# Designing an antibody Fv against PduT

The target is the BMC domain of PduT, a bacterial microcompartment shell protein from *Citrobacter freundii*.

Target (residues unprefixed): AIGILELTSIAKGMEAGDAMLKSANVNLLVSKTICPGKFLLMLGGDVGAVQQAIATGTSLAGDMLVDSLVLPNIHASVLPAIS

Starting Fv (heavy chain H:, light chain L:, each numbered sequentially): VH: EVQLVQSGAEVKKPGSSVKVSCKASGYDFDLEIIHWVRQAPGQGLEWIGEIFDFLGAINYNQKFKDRATLTVDKSTSTAYMELSSLRSEDTAVYYCARMPVFYSSNGQKGIWGQGTLVTVSS VL: DIQMTQSPSSVSASVGDRVTITCKASQGVINFFAWYQQKPGKSPKLLIYAAGNLQSGVPSRFSDSGSGTDFTLTISSLQPEDFATYFCQQYYSLPYTFGGGTKVEIK

Predicted starting complex, target first:
Amino acid sequence: AIGILELTSIAKGMEAGDAMLKSANVNLLVSKTICPGKFLLMLGGDVGAVQQAIATGTSLAGDMLVDSLVLPNIHASVLPAIS
Amino acid sequence: EVQLVQSGAEVKKPGSSVKVSCKASGYDFDLEIIHWVRQAPGQGLEWIGEIFDFLGAINYNQKFKDRATLTVDKSTSTAYMELSSLRSEDTAVYYCARMPVFYSSNGQKGIWGQGTLVTVSS
Amino acid sequence: DIQMTQSPSSVSASVGDRVTITCKASQGVINFFAWYQQKPGKSPKLLIYAAGNLQSGVPSRFSDSGSGTDFTLTISSLQPEDFATYFCQQYYSLPYTFGGGTKVEIK
């Protein structure tokens, strides 16, 4: 499974990323700025772990959340083109 | 408000192709996943495919793999579905949609276009 | 593919009635599950997503229960605007699949 979180704050994104890694057994795949003022986090792991992590990050993002999503059908190894 | 606005109804002959457009209006569609679904008259819903342009991922229902083509023009925020080798059984309303795959967004889960009727008749 | 078996195919009910619609998935979908309402000539409207989460603007008389394979939509007190066709959907595994629909009619 893949989880994706996009925010309008780099600092909040770093805080959310740290909390997500601490809350669930997930691997951080992407942590970077993607546009002026936007920050992207992408996680891989089992569906339950990714759901837990994304729920945590979504809550912490608050008003700075752009989007969050969980793709249960995509394996992290299928996405080498992102890195 | 975010909306998905589709192109108008089309009447096509068997063996031809149709290209349906789906224009997204609103802001912050960096992680757009556009799904295409059809509904034949009096029938249920059938998933055609999805395009996740940010990841470069395109997935087709195997039923449509050889005939359907999904594309996105990011400069105009418009998605396209082209269906080739049309048959009378392809007569349906075609929808573009944001599926409820998002855990949270700025309130825009489950948004569907208004539908495009495609009629295939000789 | 995950087959979604929805029942009943139609129900005739009166305003104020409790209406229950069931949906069974051929494989577990966890909570990647949704309910839609569709009125004639209109596109589907999302009611419930991620199993149990009511979409903004949807009246509280709509609820669902279940997880994994067996899901139930309940309309606790049917209103005139609720006469429509209802679809379940799984979004756990590609291809995404829908139930066959349940038409709710006044009578």
């Amino acid at each position: 499974a893949i989880g994706i979180l996009e925010l309008t704050s780099i600092a909040k994104g770093m805080e959310a990323g740290d909390a997500m890694l601490k809350s669930a057994n997930v691997n951080l795949l992407v942590s970077k700025t993607i546009c002026p003022g936007k920050f992207l986090l992408m996680l891989g792991g089992d569906v339950g772990a990714v759901q837990q992590a994304i729920a945590t990050g979504t809550s912490l993002a608050g008003d700075m959340l752009v989007d969050s999503l969980v793709l249960p059908n995509i394996h992290a190894s299928v996405l080498p083109a992102i890195s | 408000e975010v909306q998905l606005v589709q192109s108008g109804a089309e009447v096509k002959k068997p063996g031809s192709s149709v290209k349906v457009s789906c224009k997204a209006s609103g802001y912050d569609f960096d992680l757009e996943i556009i799904h295409w679904v059809r509904q034949a008259p009096g029938q249920g819903l059938e998933w055609i495919g999805e395009i996740f342009d940010f990841l470069g991922a395109i997935n087709y229902n195997q039923k449509f793999k050889d005939r359907a083509t999904l594309t996105v023009d990011k400069s105009t925020s418009t998605a396209y579905m082209e269906l080739s080798s049309l048959r009378s059984e392809d007569t349906a309303v075609y929808y573009c949609a944001r599926m409820p795959v998002f855990y949270s967004s700025n309130g825009q889960k489950g948004i569907w276009g208004q539908g495009t009727l495609v009629t295939v008749s000789s | 593919d995950i087959q979604m078996t929805q029942s009943p195919s139609s129900v005739s009910a009166s305003v104020g009635d409790r209406v229950t619609i069931t949906c069974k998935a051929s494989q577990g979908v966890i909570n990647f599950f949704a309910w839609y309402q569709q009125k004639p000539g209109k596109s589907p409207k999302l009611l419930i997503y991620a199993a149990g989460n009511l979409q903004s603007g949807v009246p509280s008389r709509f609820s669902d229960s279940g997880s994994g394979t067996d899901f139930t939509l309940t309309i606790s007190s049917l209103q005139p605007e609720d006469f429509a066709t209802y679809f379940c959907q799984q979004y756990y595994s590609l291809p995404y699949t829908f139930g066959g629909g349940t038409k709710v009619e006044i009578k």

All structures here are computed, so every effect on binding is a prediction rather than a measurement.

## The heavy-chain loops

Problem: In the starting design, our first reference, H:I33 touches L71, and H:F102 rests against D67 and L69. What do H:I33L and H:F102W do together?

Solution: Predicted affinity holds about level, and the reference stays. Tryptophan adds contact with S68 while leucine only grazes L71, so the effects may cancel.

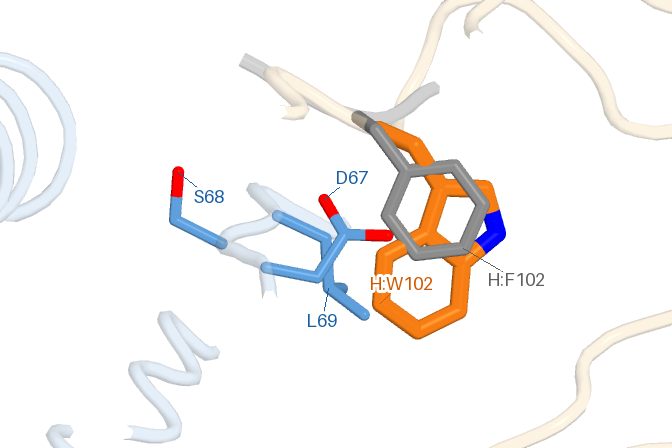
H:F102W beside D67, S68 and L69, with the old side chain gray, the new one orange and target residues blue. Throughout, dashed lines are the polar contacts of just the one model drawn; the text counts only contacts that most of the models share.

Problem: H:L55 contacts I82, and H:F102 contacts D67 and L69. How does H:L55M with H:F102V fare?

Solution: This mutant underperforms in silico. Methionine also reaches M42, I74 and V78, and valine keeps phenylalanine's partners. Lost light-chain contacts with V47 and N73 may outweigh the gains.

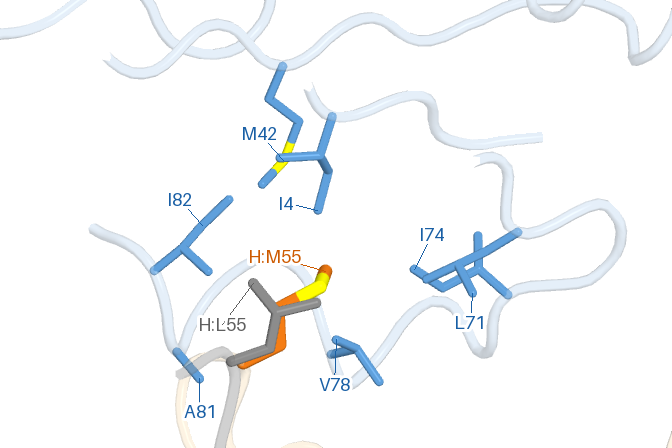
H:L55M among M42, I74, V78 and I82.

Problem: H:F29 has no lasting target contact, and H:V101 only brushes L69 and V70. What follows from H:F29G plus H:V101Y?

Solution: Predicted affinity increases slightly, and this mutant becomes the reference. Tyrosine lies against L71, while glycine's neighbors H:D28 and H:D30 gain backbone hydrogen bonds to K38 and E6, although H:D28 loses its salt bridge. Either added packing or a more flexible loop could be responsible.

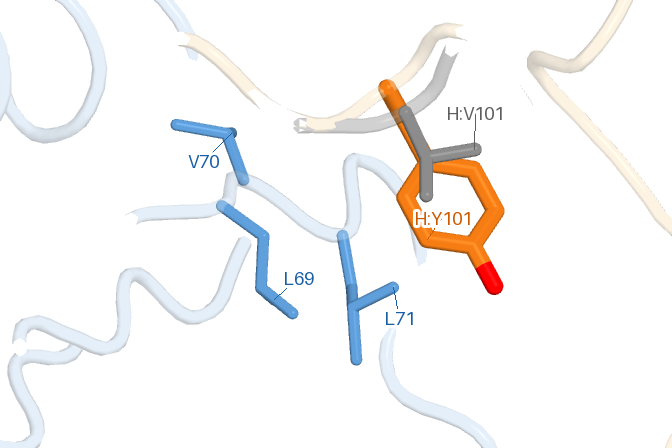
H:V101Y near L69, V70 and L71.

Problem: H:Y27 leans on D67 and hydrogen-bonds to it, while H:F102 meets D67 and L69. What happens with H:Y27H and H:F102Y?

Solution: Predicted affinity decreases. The pose shifts, histidine leaves D67, and the new tyrosine moves to Q51 and V70. Disturbed CDR-H1 contacts may contribute, but neither substitution is tested alone.

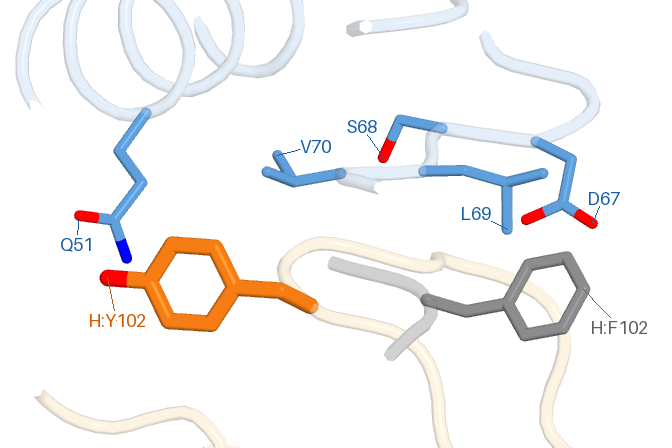
H:F102Y with Q51 and the strand from D67 to V70.

Problem: H:Y103 hydrogen-bonds to Q51, touches V70 and pairs its backbone with that of S68. How does H:Y103S compare?

Solution: It underperforms the reference in silico. Serine keeps the backbone pairing and touches T58 but gives up Q51 and V70, and the H:R98 salt bridge to D67 disappears. Serine is probably too small to span helix and strand as the ring does.

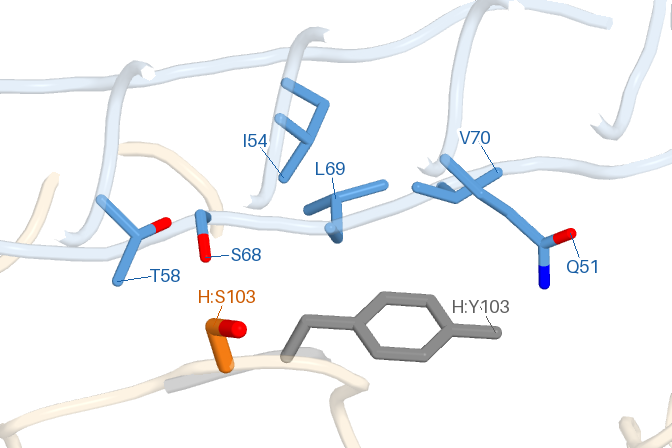
H:Y103S amid Q51, T58, S68 and V70.

Problem: H:F102 still sits against D67 and L69. What does H:F102N do alone?

Solution: Predicted affinity increases, giving a new reference. Asparagine hydrogen-bonds to Q51 and pairs backbone to backbone with V70, while H:Y103 settles against Q51 and A55. The compact amide likely lets the loop align with the target strand while engaging the polar glutamine on the helix.

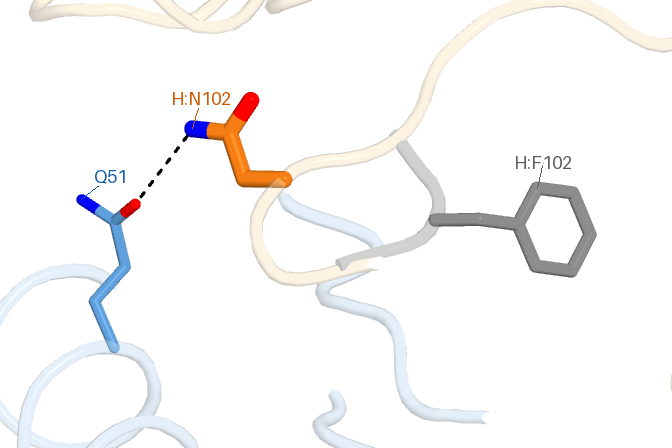
H:F102N near Q51, with the old binder superimposed on the new pose.

Problem: H:D28 makes a backbone hydrogen bond to K38. H:D30 makes one to E6, touches E6 and I34, and forms a salt bridge with K38. What comes of H:D28T with H:D30E?

Solution: The pair probably underperforms in silico and is not kept. Both backbone bonds survive, but the salt bridge goes. Farther away, H:N102 loses its V70 pairing and the light chain loses contacts with N73, which may matter more.

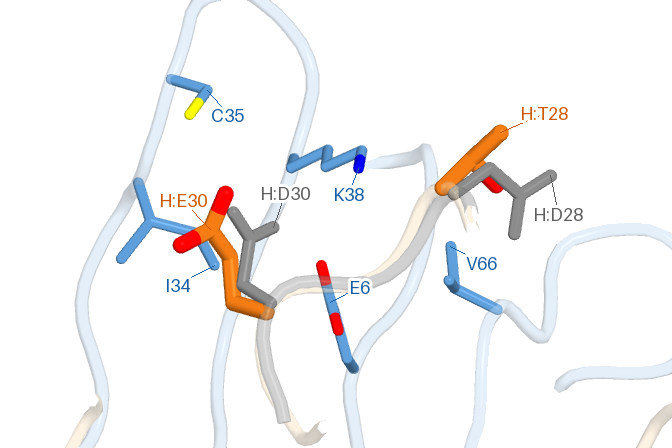
H:D28T and H:D30E beside E6, I34 and K38.

## CDR-H3 and the neighboring light chain

Problem: H:N102 bonds to Q51 and V70. H:Y103 nestles among Q51, I54, A55 and V70, with a backbone bond to S68. What results from H:N102F plus H:Y103R?

Solution: Predicted affinity decreases. Phenylalanine touches Q51 and V70 without hydrogen bonding, and arginine leaves the helix for a salt bridge with D67. That charge pair apparently cannot repay the lost bonds and aromatic packing.

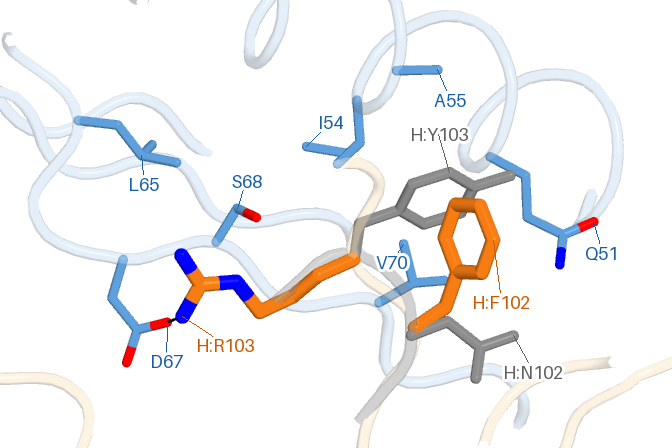
H:N102F and H:Y103R with Q51, I54, A55, D67 and V70.

Problem: L:I30 rests on V47. What is the effect of L:I30R?

Solution: In silico, the mutant underperforms. Arginine retains V47 and hydrogen-bonds to Q51, but H:N102 and H:Y103 both lose hold of that glutamine. The new donor seems to compete with CDR-H3 for the same partner.

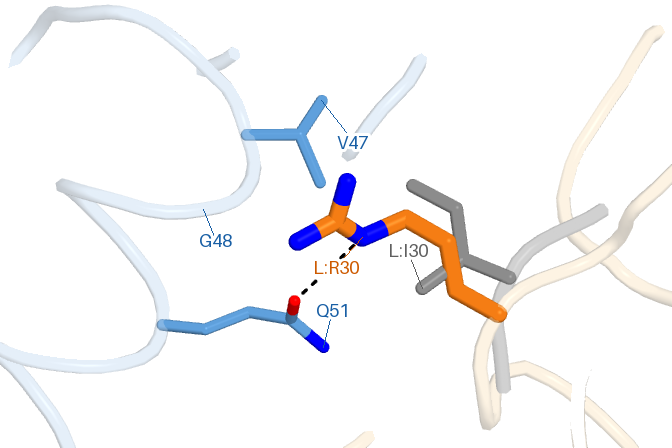
L:I30R near V47, G48 and Q51.

Problem: L:L94 contacts N73. How does L:L94I fare?

Solution: Predicted affinity is essentially unchanged, so leucine stays. Isoleucine touches both N73 and H75, while H:S104 loses a hydrogen bond to D67. This target loop appears to accept either isomer.

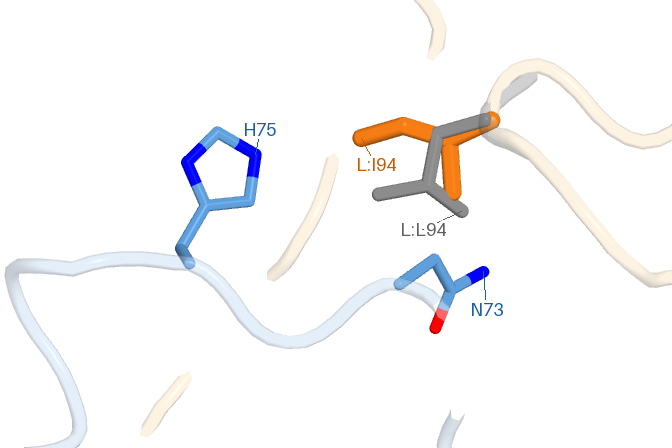
L:L94I beside N73 and H75.

Problem: H:Y101 covers L69 and L71, while H:Y103 lies against Q51, I54, A55 and V70. What do H:Y101L and H:Y103R bring?

Solution: Predicted affinity probably decreases. Leucine keeps L69 and pairs with the V70 backbone but loses L71, and arginine again turns to D67. H:N102 loses its bonds to Q51 and V70, suggesting that one or both flanking rings help position it.

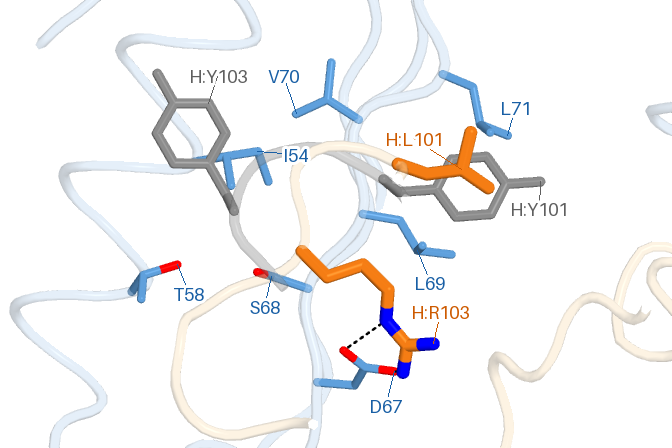
H:Y101L and H:Y103R with I54 and the strand from D67 to L71.

## Around the rim of the interface

Problem: H:G56 makes no stable target contact, and L:I30 touches V47. What happens with H:G56W and L:I30V?

Solution: The mutant roughly ties in silico, leaving the reference in place. Tryptophan hydrogen-bonds to the A81 backbone, whereas the shorter valine loses V47 and merely skims Q51. Gain and loss may balance.

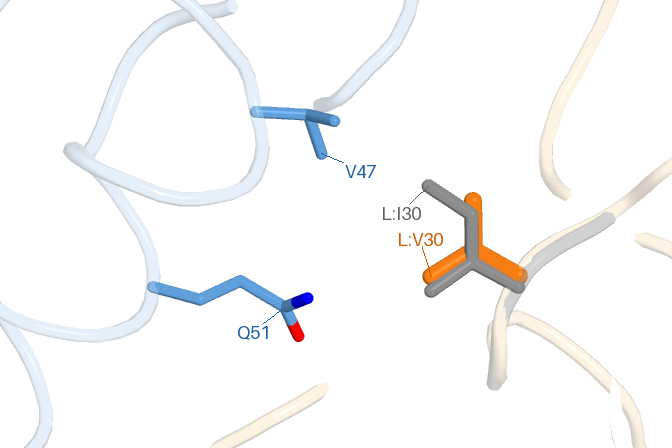
L:I30V near V47 and Q51.

Problem: H:D30 touches I34 and forms a salt bridge with K38, but also sits near the like-charged E6. H:A57 has no consistent target partner. How does H:D30E with H:A57L compare?

Solution: It outperforms the reference in silico and replaces it. Leucine gains hydrophobic contact with I74. Glutamate keeps the packing and backbone bond with E6 without the close approach of like charges, though it loses I34 and K38. New packing or eased repulsion could explain the gain, but H:D30E brought no predicted benefit alongside H:D28T, and neither substitution is isolated.

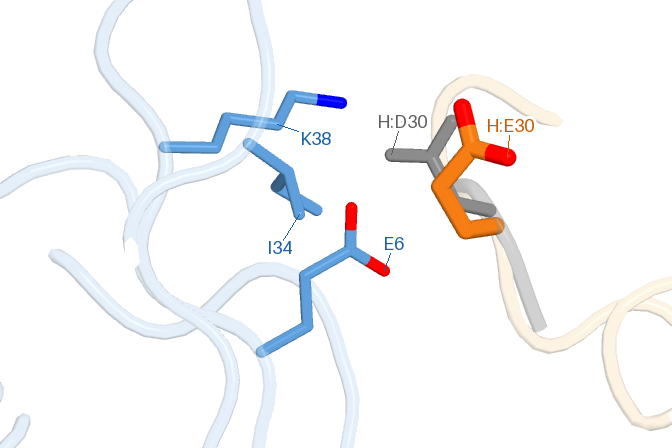
H:D30E with E6, I34 and K38.

Problem: H:S105 hydrogen-bonds to D67 through both backbone and side chain. What does H:S105Y do?

Solution: Predicted affinity barely moves, and serine is retained. Tyrosine keeps the backbone bond, touches L65 and V66, and bonds to the L65 backbone, while H:K109 gains a salt bridge with D67. These additions may only offset the lost serine side-chain bond.

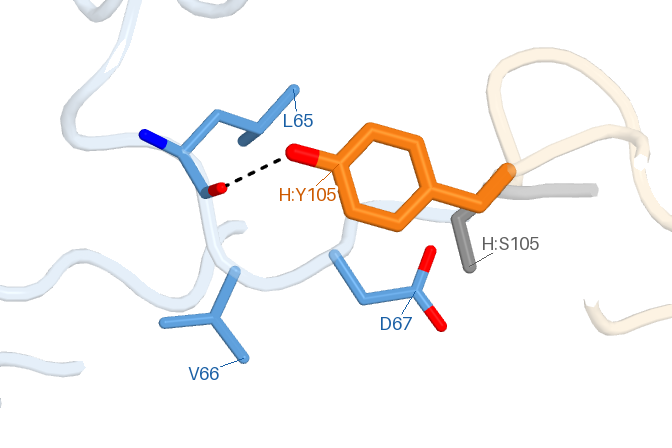
H:S105Y beside L65, V66 and D67.

## The whole interface

The best design carries H:F29G, H:D30E, H:A57L, H:V101Y and H:F102N. It far outperforms the start in silico, and its interface is modeled with confidence.

Final Fv: VH: EVQLVQSGAEVKKPGSSVKVSCKASGYDGELEIIHWVRQAPGQGLEWIGEIFDFLGLINYNQKFKDRATLTVDKSTSTAYMELSSLRSEDTAVYYCARMPYNYSSNGQKGIWGQGTLVTVSS VL: DIQMTQSPSSVSASVGDRVTITCKASQGVINFFAWYQQKPGKSPKLLIYAAGNLQSGVPSRFSDSGSGTDFTLTISSLQPEDFATYFCQQYYSLPYTFGGGTKVEIK

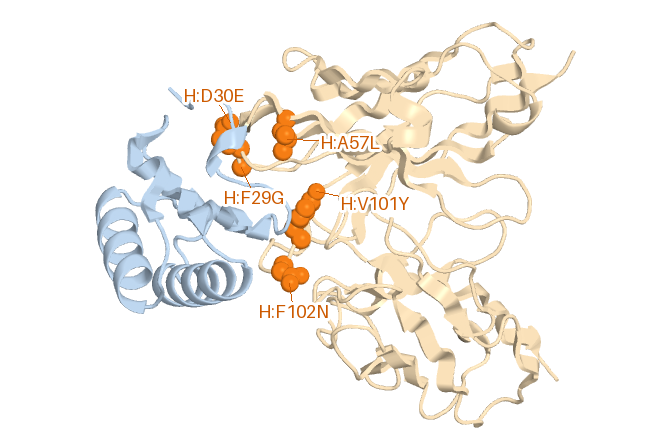
The final complex, with the target pale blue, the binder pale orange and side chains that differ from the start as orange spheres.

The predictions favor a CDR-H3 that hydrogen-bonds along the target strand from D67 to V70 while reaching the adjacent helix. The clearest preferences, each tested alone, are the small polar amide of H:N102 for Q51 and the large ring of H:Y103 against Q51, I54, A55 and V70. Neutral donors at H:Y27, H:S105 and H:Q108 serve D67.

Around this core, the models place hydrophobic side chains on hydrophobic patches: H:F52 on I4 and L71, H:F54 on L40, H:L55 on M42 and I82, and L:I30 and L:F32 on V47. They also favor tyrosine at H:101 over L71, leucine at H:57 over I74, and glycine and glutamate at H:29 and H:30, although that evidence comes from paired substitutions.

The predictions argue against shrinking H:Y103 to serine, trading its ring for a salt bridge, restoring phenylalanine at H:102, or putting a rival for Q51 at L:30. Extra contacts at the rim are not reliably rewarded, so preserving the CDR-H3 network comes first.